# Fitting a minibinder to Retrotransposon Gag-like protein 8C

The surface that this binder covers on human Retrotransposon Gag-like protein 8C is largely hydrophobic, formed by helices rich in leucine and isoleucine and bordered by loops. The binder is a helical miniprotein of 70 residues. All structures here, and all verdicts on binding, are computed rather than measured.

Target sequence: MDGRVQLIKALLALPIRPATRRWRNPIPFPETFDGDTDRLPEFIVQTGSYMFVDENTFSSDALKVTFLITRLTGPALQWVIPYIKKESPLLNDYRGFLAEMKRVFGWEEDEDF

Starting binder: SEREELRREMKERGREILEEVGIEDEEKRGELERVIDEVIEEAVEEGENLMAISIEMRFAIFIFIINNFQ

Here is the predicted structure of the unmutated complex.
Amino acid sequence: MDGRVQLIKALLALPIRPATRRWRNPIPFPETFDGDTDRLPEFIVQTGSYMFVDENTFSSDALKVTFLITRLTGPALQWVIPYIKKESPLLNDYRGFLAEMKRVFGWEEDEDF
Amino acid sequence: SEREELRREMKERGREILEEVGIEDEEKRGELERVIDEVIEEAVEEGENLMAISIEMRFAIFIFIINNFQ
């Protein structure tokens, strides 16, 4: 349905502006993730680094997962919508949410680890 | 006070987002305005900074859209 897609596109097009009063995050604002498996490790590192440096902003698992969701587009955004509608416990569990992303988008580090 | 100034700024940002999203249904628009105001009030009371409030506000709008439009 065009109405919902247009509203979501309009919302996602608006930039989230970092706070600039006293401190700026030295990590670049993370790029979006559209579900490309090859890009998932980079997405995790970019978002994790950004949040790690700004503990005052990212004070809860719920806020961390919410931030990740604002970075999703295309198939990745479509994937997360059912979790939101069902109020999945993963929305309050940052590490669990990352694990689910890895499972769904097929990040298996070849396990030299 | 700093809290009052933050609240004012966040309400202005919420208004800007509502205009960009362009919800035509007046009842739904009013409901969303109340959701945004509630998010701002709670976040300011909990001492959250501008960036955190901005993220929560955008997510609340996103949730509202998902649940109210198809």
């Amino acid at each position: 349905m065009d109405g919902r897609v247009q509203l979501i596109k309009a919302l996602l097009a608006l930039p989230i502006r970092p706070a600039t009063r006293r401190w700026r995050n030295p990590i670049p604002f993370p790029e979006t993730f559209d579900g490309d498996t090859d890009r998932l490790p980079e997405f995790i590192v970019q978002t994790g680094s950004y949040m790690f440096v700004d503990e005052n902003t990212f004070s809860s698992d719920a806020l961390k997962v919410t931030f990740l969701i604002t970075r999703l587009t295309g198939p990745a955004l479509q994937w997360v919508i059912p979790y939101i509608k069902k109020e999945s416990p993963l929305l309050n569990d940052y590490r669990g949410f990352l694990a689910e992303m890895k499972r769904v988008f097929g990040w298996e580090e070849d396990e030299d680890f | 006070s700093e809290r009052e100034e933050l609240r004012r700024e966040m309400k202005e940002r919420g208004r800007e987002i509502l205009e960009e999203v362009g919800i035509e249904d007046e009842e739904k628009r009013g409901e969303l305005e109340r959701v945004i105001d509630e998010v701002i009030e709670e976040a300011v009371e909990e001492g959250e900074n501008l960036m955190a409030i901005s993220i929560e506000m955008r997510f609340a709008i996103f949730i509202f859209i998902i649940n109210n439009f198809q």

Mutations always refer to the binder. Each design is built from and compared with the baseline, the best design so far.

## Helix 1 and the middle of helix 3

E20A shortens the binder's Glu20, which lies in helix 1 against target Leu14. Here's the takeaway: predicted binding improves greatly, and this design becomes the baseline. Ala20 still touches that leucine, so the likely benefit is the removal of a charge from beside a hydrophobic side chain.

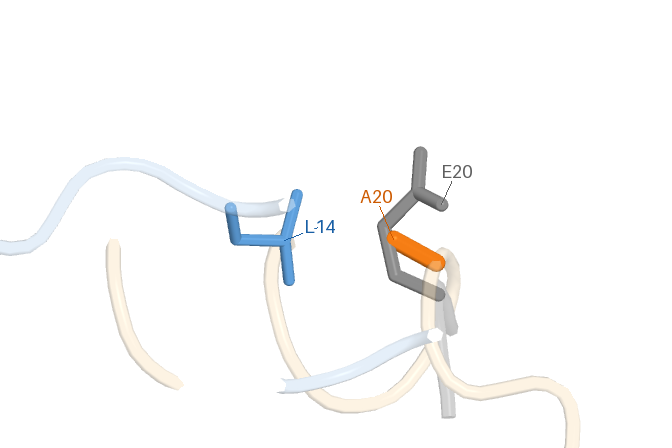
E20A beside target Leu14, with the old side chain gray, the new one orange and the target blue. Each close-up shows one of several predicted models, with close polar atoms joined by dashes; the text follows the consensus of the predictions, so the two can differ.

The next design combines E48L, R58H and F62L. The binder's Glu48, in a loop, has no lasting contact. In helix 3, Arg58 hydrogen-bonds to the backbone of target Leu11 and Leu14, while Phe62 meets target Ile8, Leu77, Ile81 and Ile84. On evaluation, this binder is predicted to bind slightly more strongly, and all three mutations carry forward.

Leu48 grazes target Leu63, His58 rests on target Leu11, Leu14 and Ile16, and Leu62 keeps target Ile8 and Leu77. Losing the arginine may ease repulsion from nearby target Arg71, but this design cannot separate the three effects.

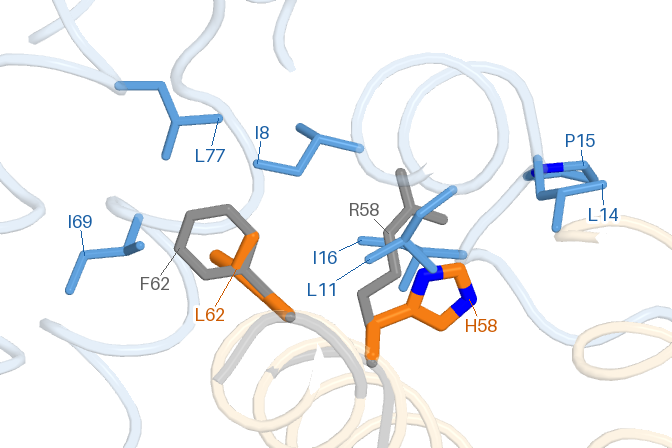
R58H and F62L among target Ile8, Leu11, Leu14, Ile16 and Leu77.

## The rim of the interface

L50S changes a residue at the start of helix 3 that touches target Pro18 and Thr20. The predicted affinity roughly equals that of the baseline, which stays unchanged. Ser50 keeps the proline contact and hydrogen-bonds to the backbone of target Ala19, perhaps offsetting the lost hydrophobic surface.

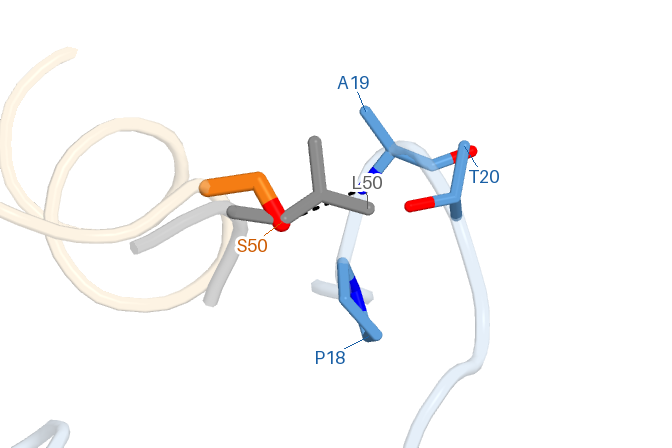
L50S beside target Pro18, Ala19 and Thr20.

I23F enlarges a loop residue that leans on target Leu7. Annotation for I23F: predicted to reduce affinity, and not kept. Phe23 still meets that leucine, but the binder's Val21 no longer does, so the ring may be crowding its neighbor.

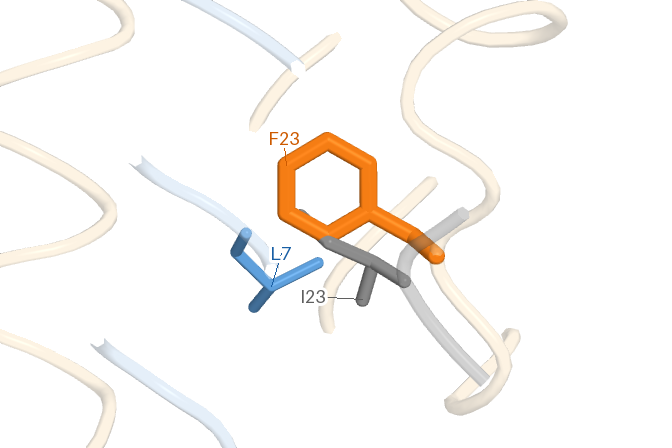
I23F beside target Leu7.

## Helix 3 and its neighbors

I66M alters a residue late in helix 3 that touches target Ile81 and Lys85 and hydrogen-bonds through its backbone to target Arg4. I'd call I66M a loser for predicted binding, by a wide margin. The binder adopts another pose, with Met66 against target Gly3, Arg4, Leu7, Ile84 and Glu87. The compact, branched isoleucine probably fits the original site better, and it stays.

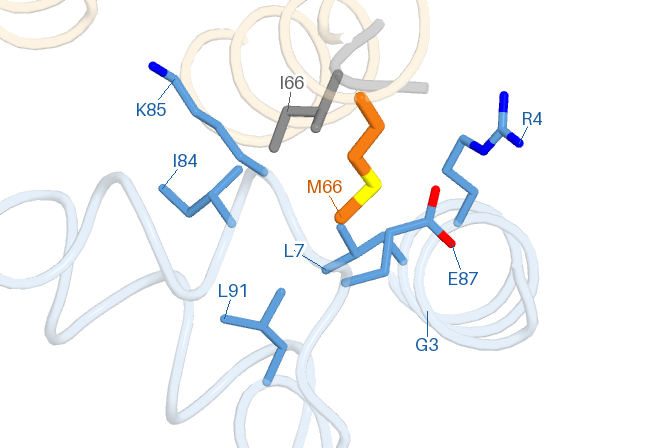
I66M with target Gly3, Arg4, Leu7, Ile84, Lys85 and Glu87.

H58R restores arginine where histidine contacts target Leu11, Leu14 and Ile16. Basically, it pushes predicted binding nowhere, so histidine remains. Arg58 hydrogen-bonds to the backbone of target Leu11, Leu14 and Pro15, but the cost of burying its charge may cancel that benefit. The earlier slight gain therefore more likely came from E48L, F62L or both.

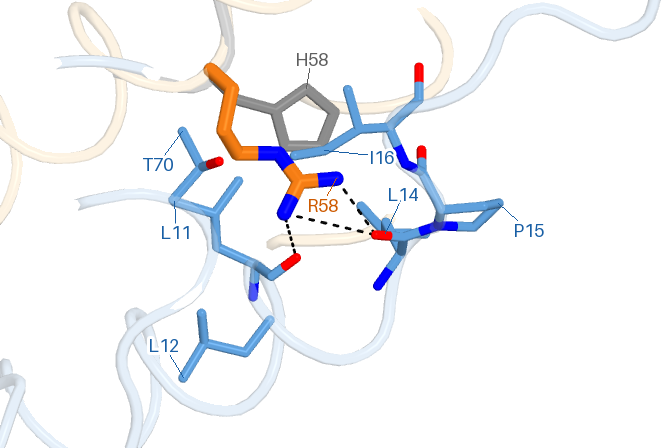
H58R with target Leu11, Leu14, Pro15, Ile16 and Thr70.

Back in helix 1, A20F puts a ring where alanine touches target Leu14. The takeaway is that predicted binding holds steady, and alanine stays. Phe20 also reaches target Ala10. Since small and large nonpolar residues fare alike, shedding the glutamate seems to matter more than size.

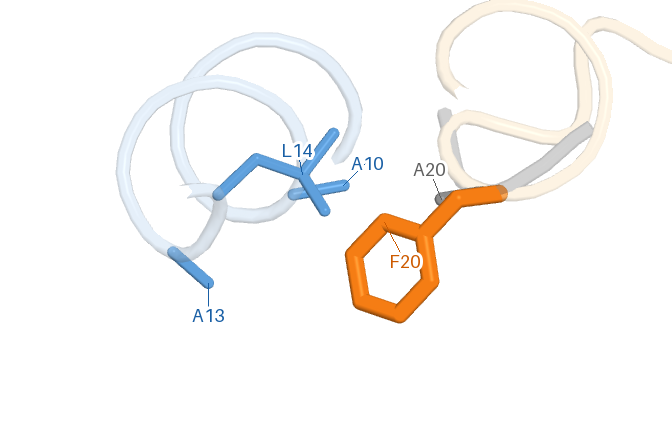
A20F beside target Ala10, Ala13 and Leu14.

I55F enlarges a helix 3 residue nestled among target Phe58, Thr66 and Phe67. Once evaluated, this binder is predicted to bind far more weakly than the baseline and is set aside. It cannot be placed reliably on the target, so its contacts are unknown. The pocket may simply be too tight for a ring.

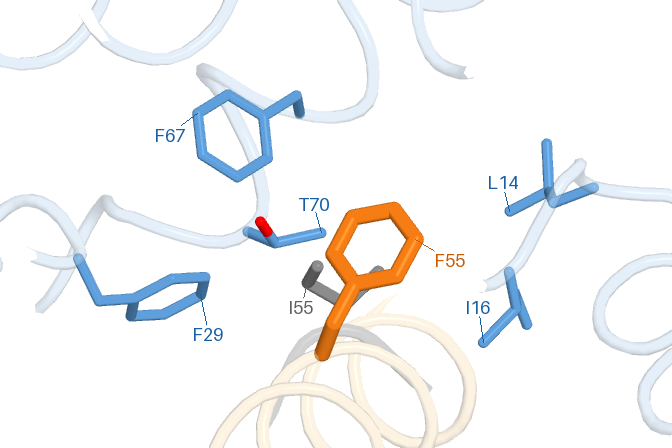
I55F with target Leu14, Ile16, Phe29, Phe67 and Thr70, the old binder overlaid on the new pose.

N49S, I65L and F69L arrive together. The binder's Asn49 hydrogen-bonds to target Thr57, its Ile65 touches target Arg4, Leu7 and Ile8, and its Phe69 covers target Arg4 and Leu7. The predicted affinity of this trio trails the baseline's by far, and none is kept. No trustworthy pose emerges. Disturbing both ends of helix 3 may loosen it, though no single mutation can be blamed.

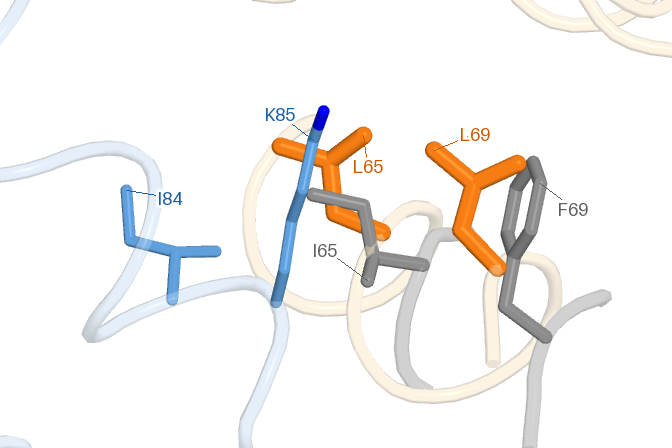
I65L and F69L with target Ile84 and Lys85, the old binder overlaid on the new pose.

## Along the target's first helix and the following loop

I17M changes a helix 1 residue that sits against target Leu14. Annotation for I17M: predicted to enhance affinity, making it the new baseline. Met17 touches the same leucine, while the binder's Leu48, His58 and Leu62 gain contacts with target Leu63, Thr70 and Leu11, respectively. The flexible side chain may let the interface settle, although its own contact does not explain the gain.

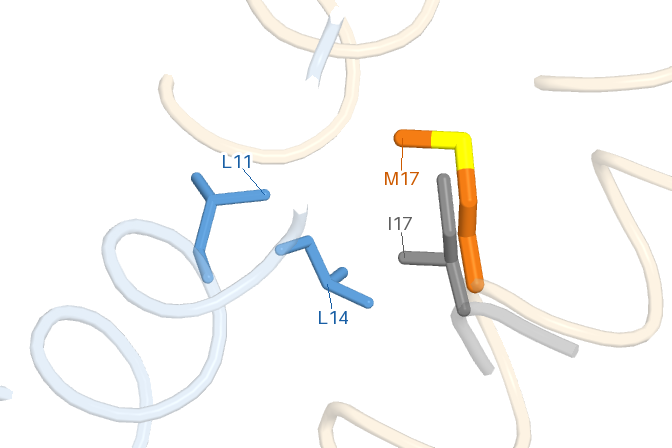
I17M beside target Leu11 and Leu14.

F69Q puts an amide in the binder's tail, where the ring lies on target Arg4 and Leu7. I'd call this a heavy loser for predicted binding, so phenylalanine stays. The binder docks differently, with Gln69 against target Lys85. The ring probably helps anchor the tail by covering nonpolar surface that glutamine cannot.

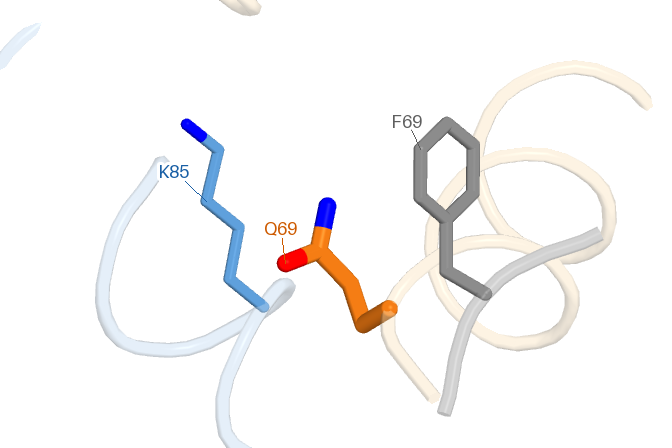
F69Q with target Lys85, the old binder overlaid on the new pose.

L50S returns on the current baseline, where the leucine touches target Pro18. Basically, it probably pushes predicted binding downward, and it is not kept. Ser50 again bonds to the backbone of target Ala19, while binder Leu48 loses target Leu63. Across both backgrounds, the hydrogen bond seems at best to make up for the leucine.

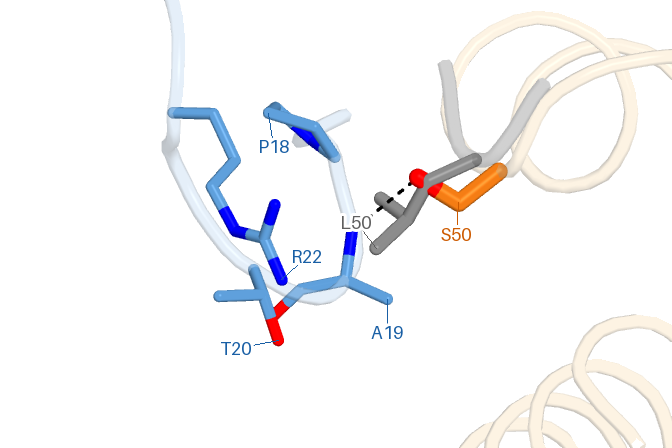
L50S with target Pro18, Ala19, Thr20 and Arg22.

## The helix 3 face and its flanks

E56L removes a charge from a helix 3 residue that rests on target Leu63. Here the takeaway is that predicted binding deteriorates, and glutamate stays. In an altered pose, Leu56 meets target Leu11, Leu14 and Ile16. The added hydrophobic surface may encourage a competing, poorer arrangement.

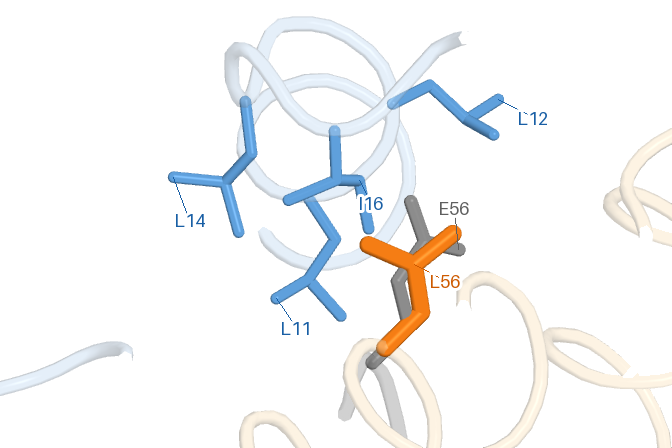
E56L with target Leu11, Leu12, Leu14 and Ile16, the old binder overlaid on the new pose.

G22L adds a side chain to a loop glycine that only brushes target Leu7. Evaluated against the baseline, this binder is expected to bind more weakly and is dropped. Leu22 makes no more than the same glancing contact. The turn may depend on backbone angles that glycine adopts more easily.

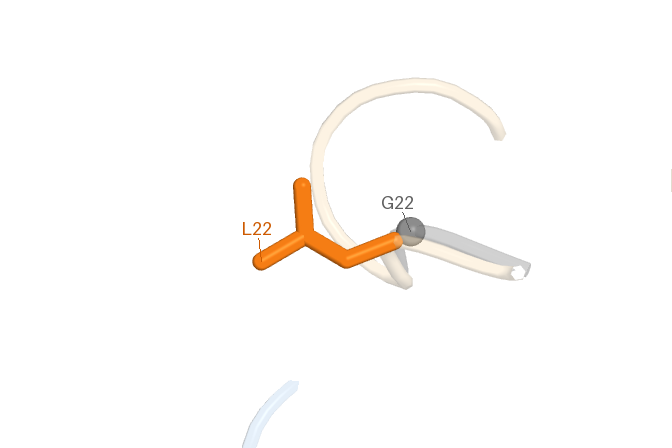
G22L, with no target residue near enough to draw.

I55V, F59Y and L62T all change helix 3. Ile55 touches target Phe58, Thr66 and Phe67; Phe59 touches target Thr66, Ile69 and Ile84; and Leu62 touches target Ile8 and Leu11. The modelled affinity they confer trails that of the baseline, which stands.

Val55 loses target Phe58, Tyr59 loses target Ile84, and Thr62 trades its partners for target Leu77. A less bulky, more polar face likely suits this surface poorly, but the individual effects are unresolved.

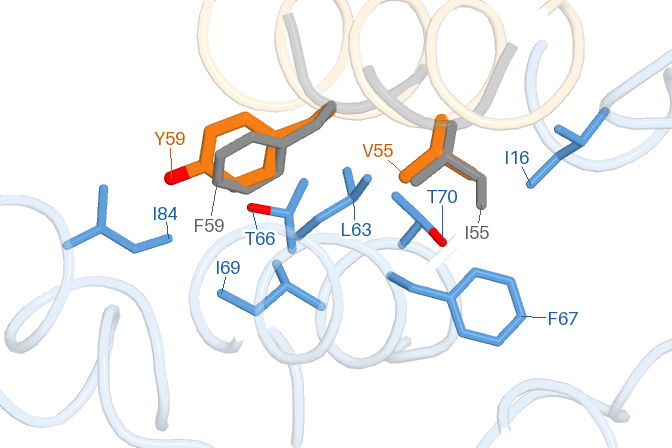
I55V and F59Y among target Leu63, Thr66, Phe67, Ile69 and Ile84.

E9H, H58F and I66W span helices 1 and 3. The binder's Glu9 forms a salt bridge with target Arg22, its His58 bonds to the backbone of target Leu11, and its Ile66 touches target Ile81 and Lys85. Annotation for this set: predicted to reduce affinity sharply, and not kept.

The pose changes, leaving His9 without a steady partner, Phe58 on target Thr66, Ile69 and Ile84, and Trp66 on target Arg4 and Ile8. Lost polar contacts and added bulk could both contribute.

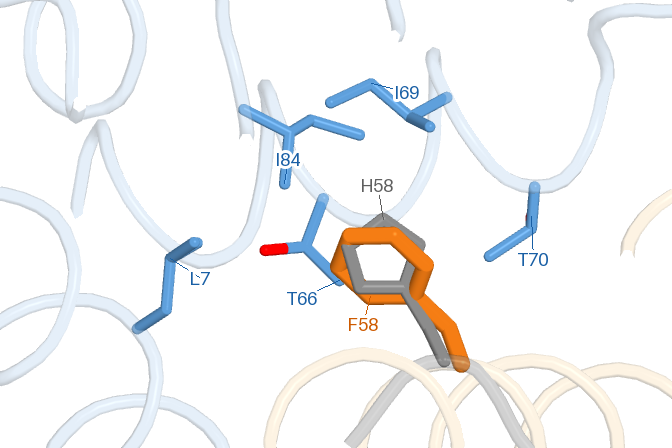
H58F with target Leu7, Thr66, Ile69, Thr70 and Ile84, the old binder overlaid on the new pose.

## The interface as a whole

The best design carries I17M, E20A, E48L, R58H and F62L. It is predicted to bind far better than the start, through a confidently modelled interface.

Final binder: SEREELRREMKERGREMLEAVGIEDEEKRGELERVIDEVIEEAVEEGLNLMAISIEMHFAILIFIINNFQ

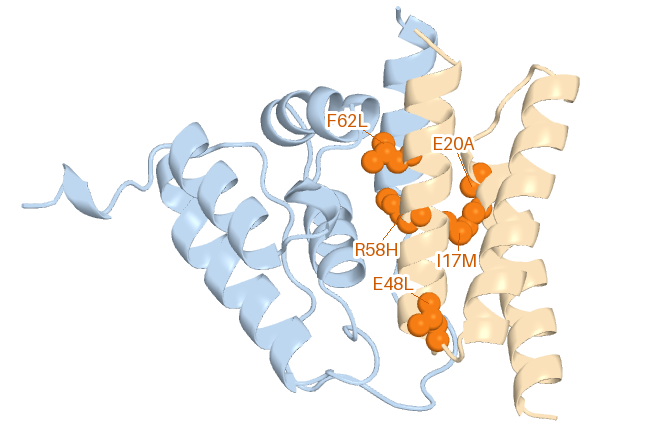
The final complex, with the target pale blue, the binder pale orange and the mutated side chains as orange spheres.

The predictions favor a hydrophobic face on the binder's helix 3, built from Met51, Ile55, Phe59, Ile61, Leu62, Ile65 and Ile66 and followed by an aromatic Phe69. Branched isoleucine looks especially valuable at positions 55 and 66, while position 58 accepts histidine or arginine. Against target Leu14, they favor methionine at binder position 17 and a nonpolar residue, small or large, at 20.

They also favor keeping the binder's Gly22, Glu56 and probably Leu50. They argue against rings at positions 23 and 55, glutamine at 69, and making the core of helix 3 smaller and more polar.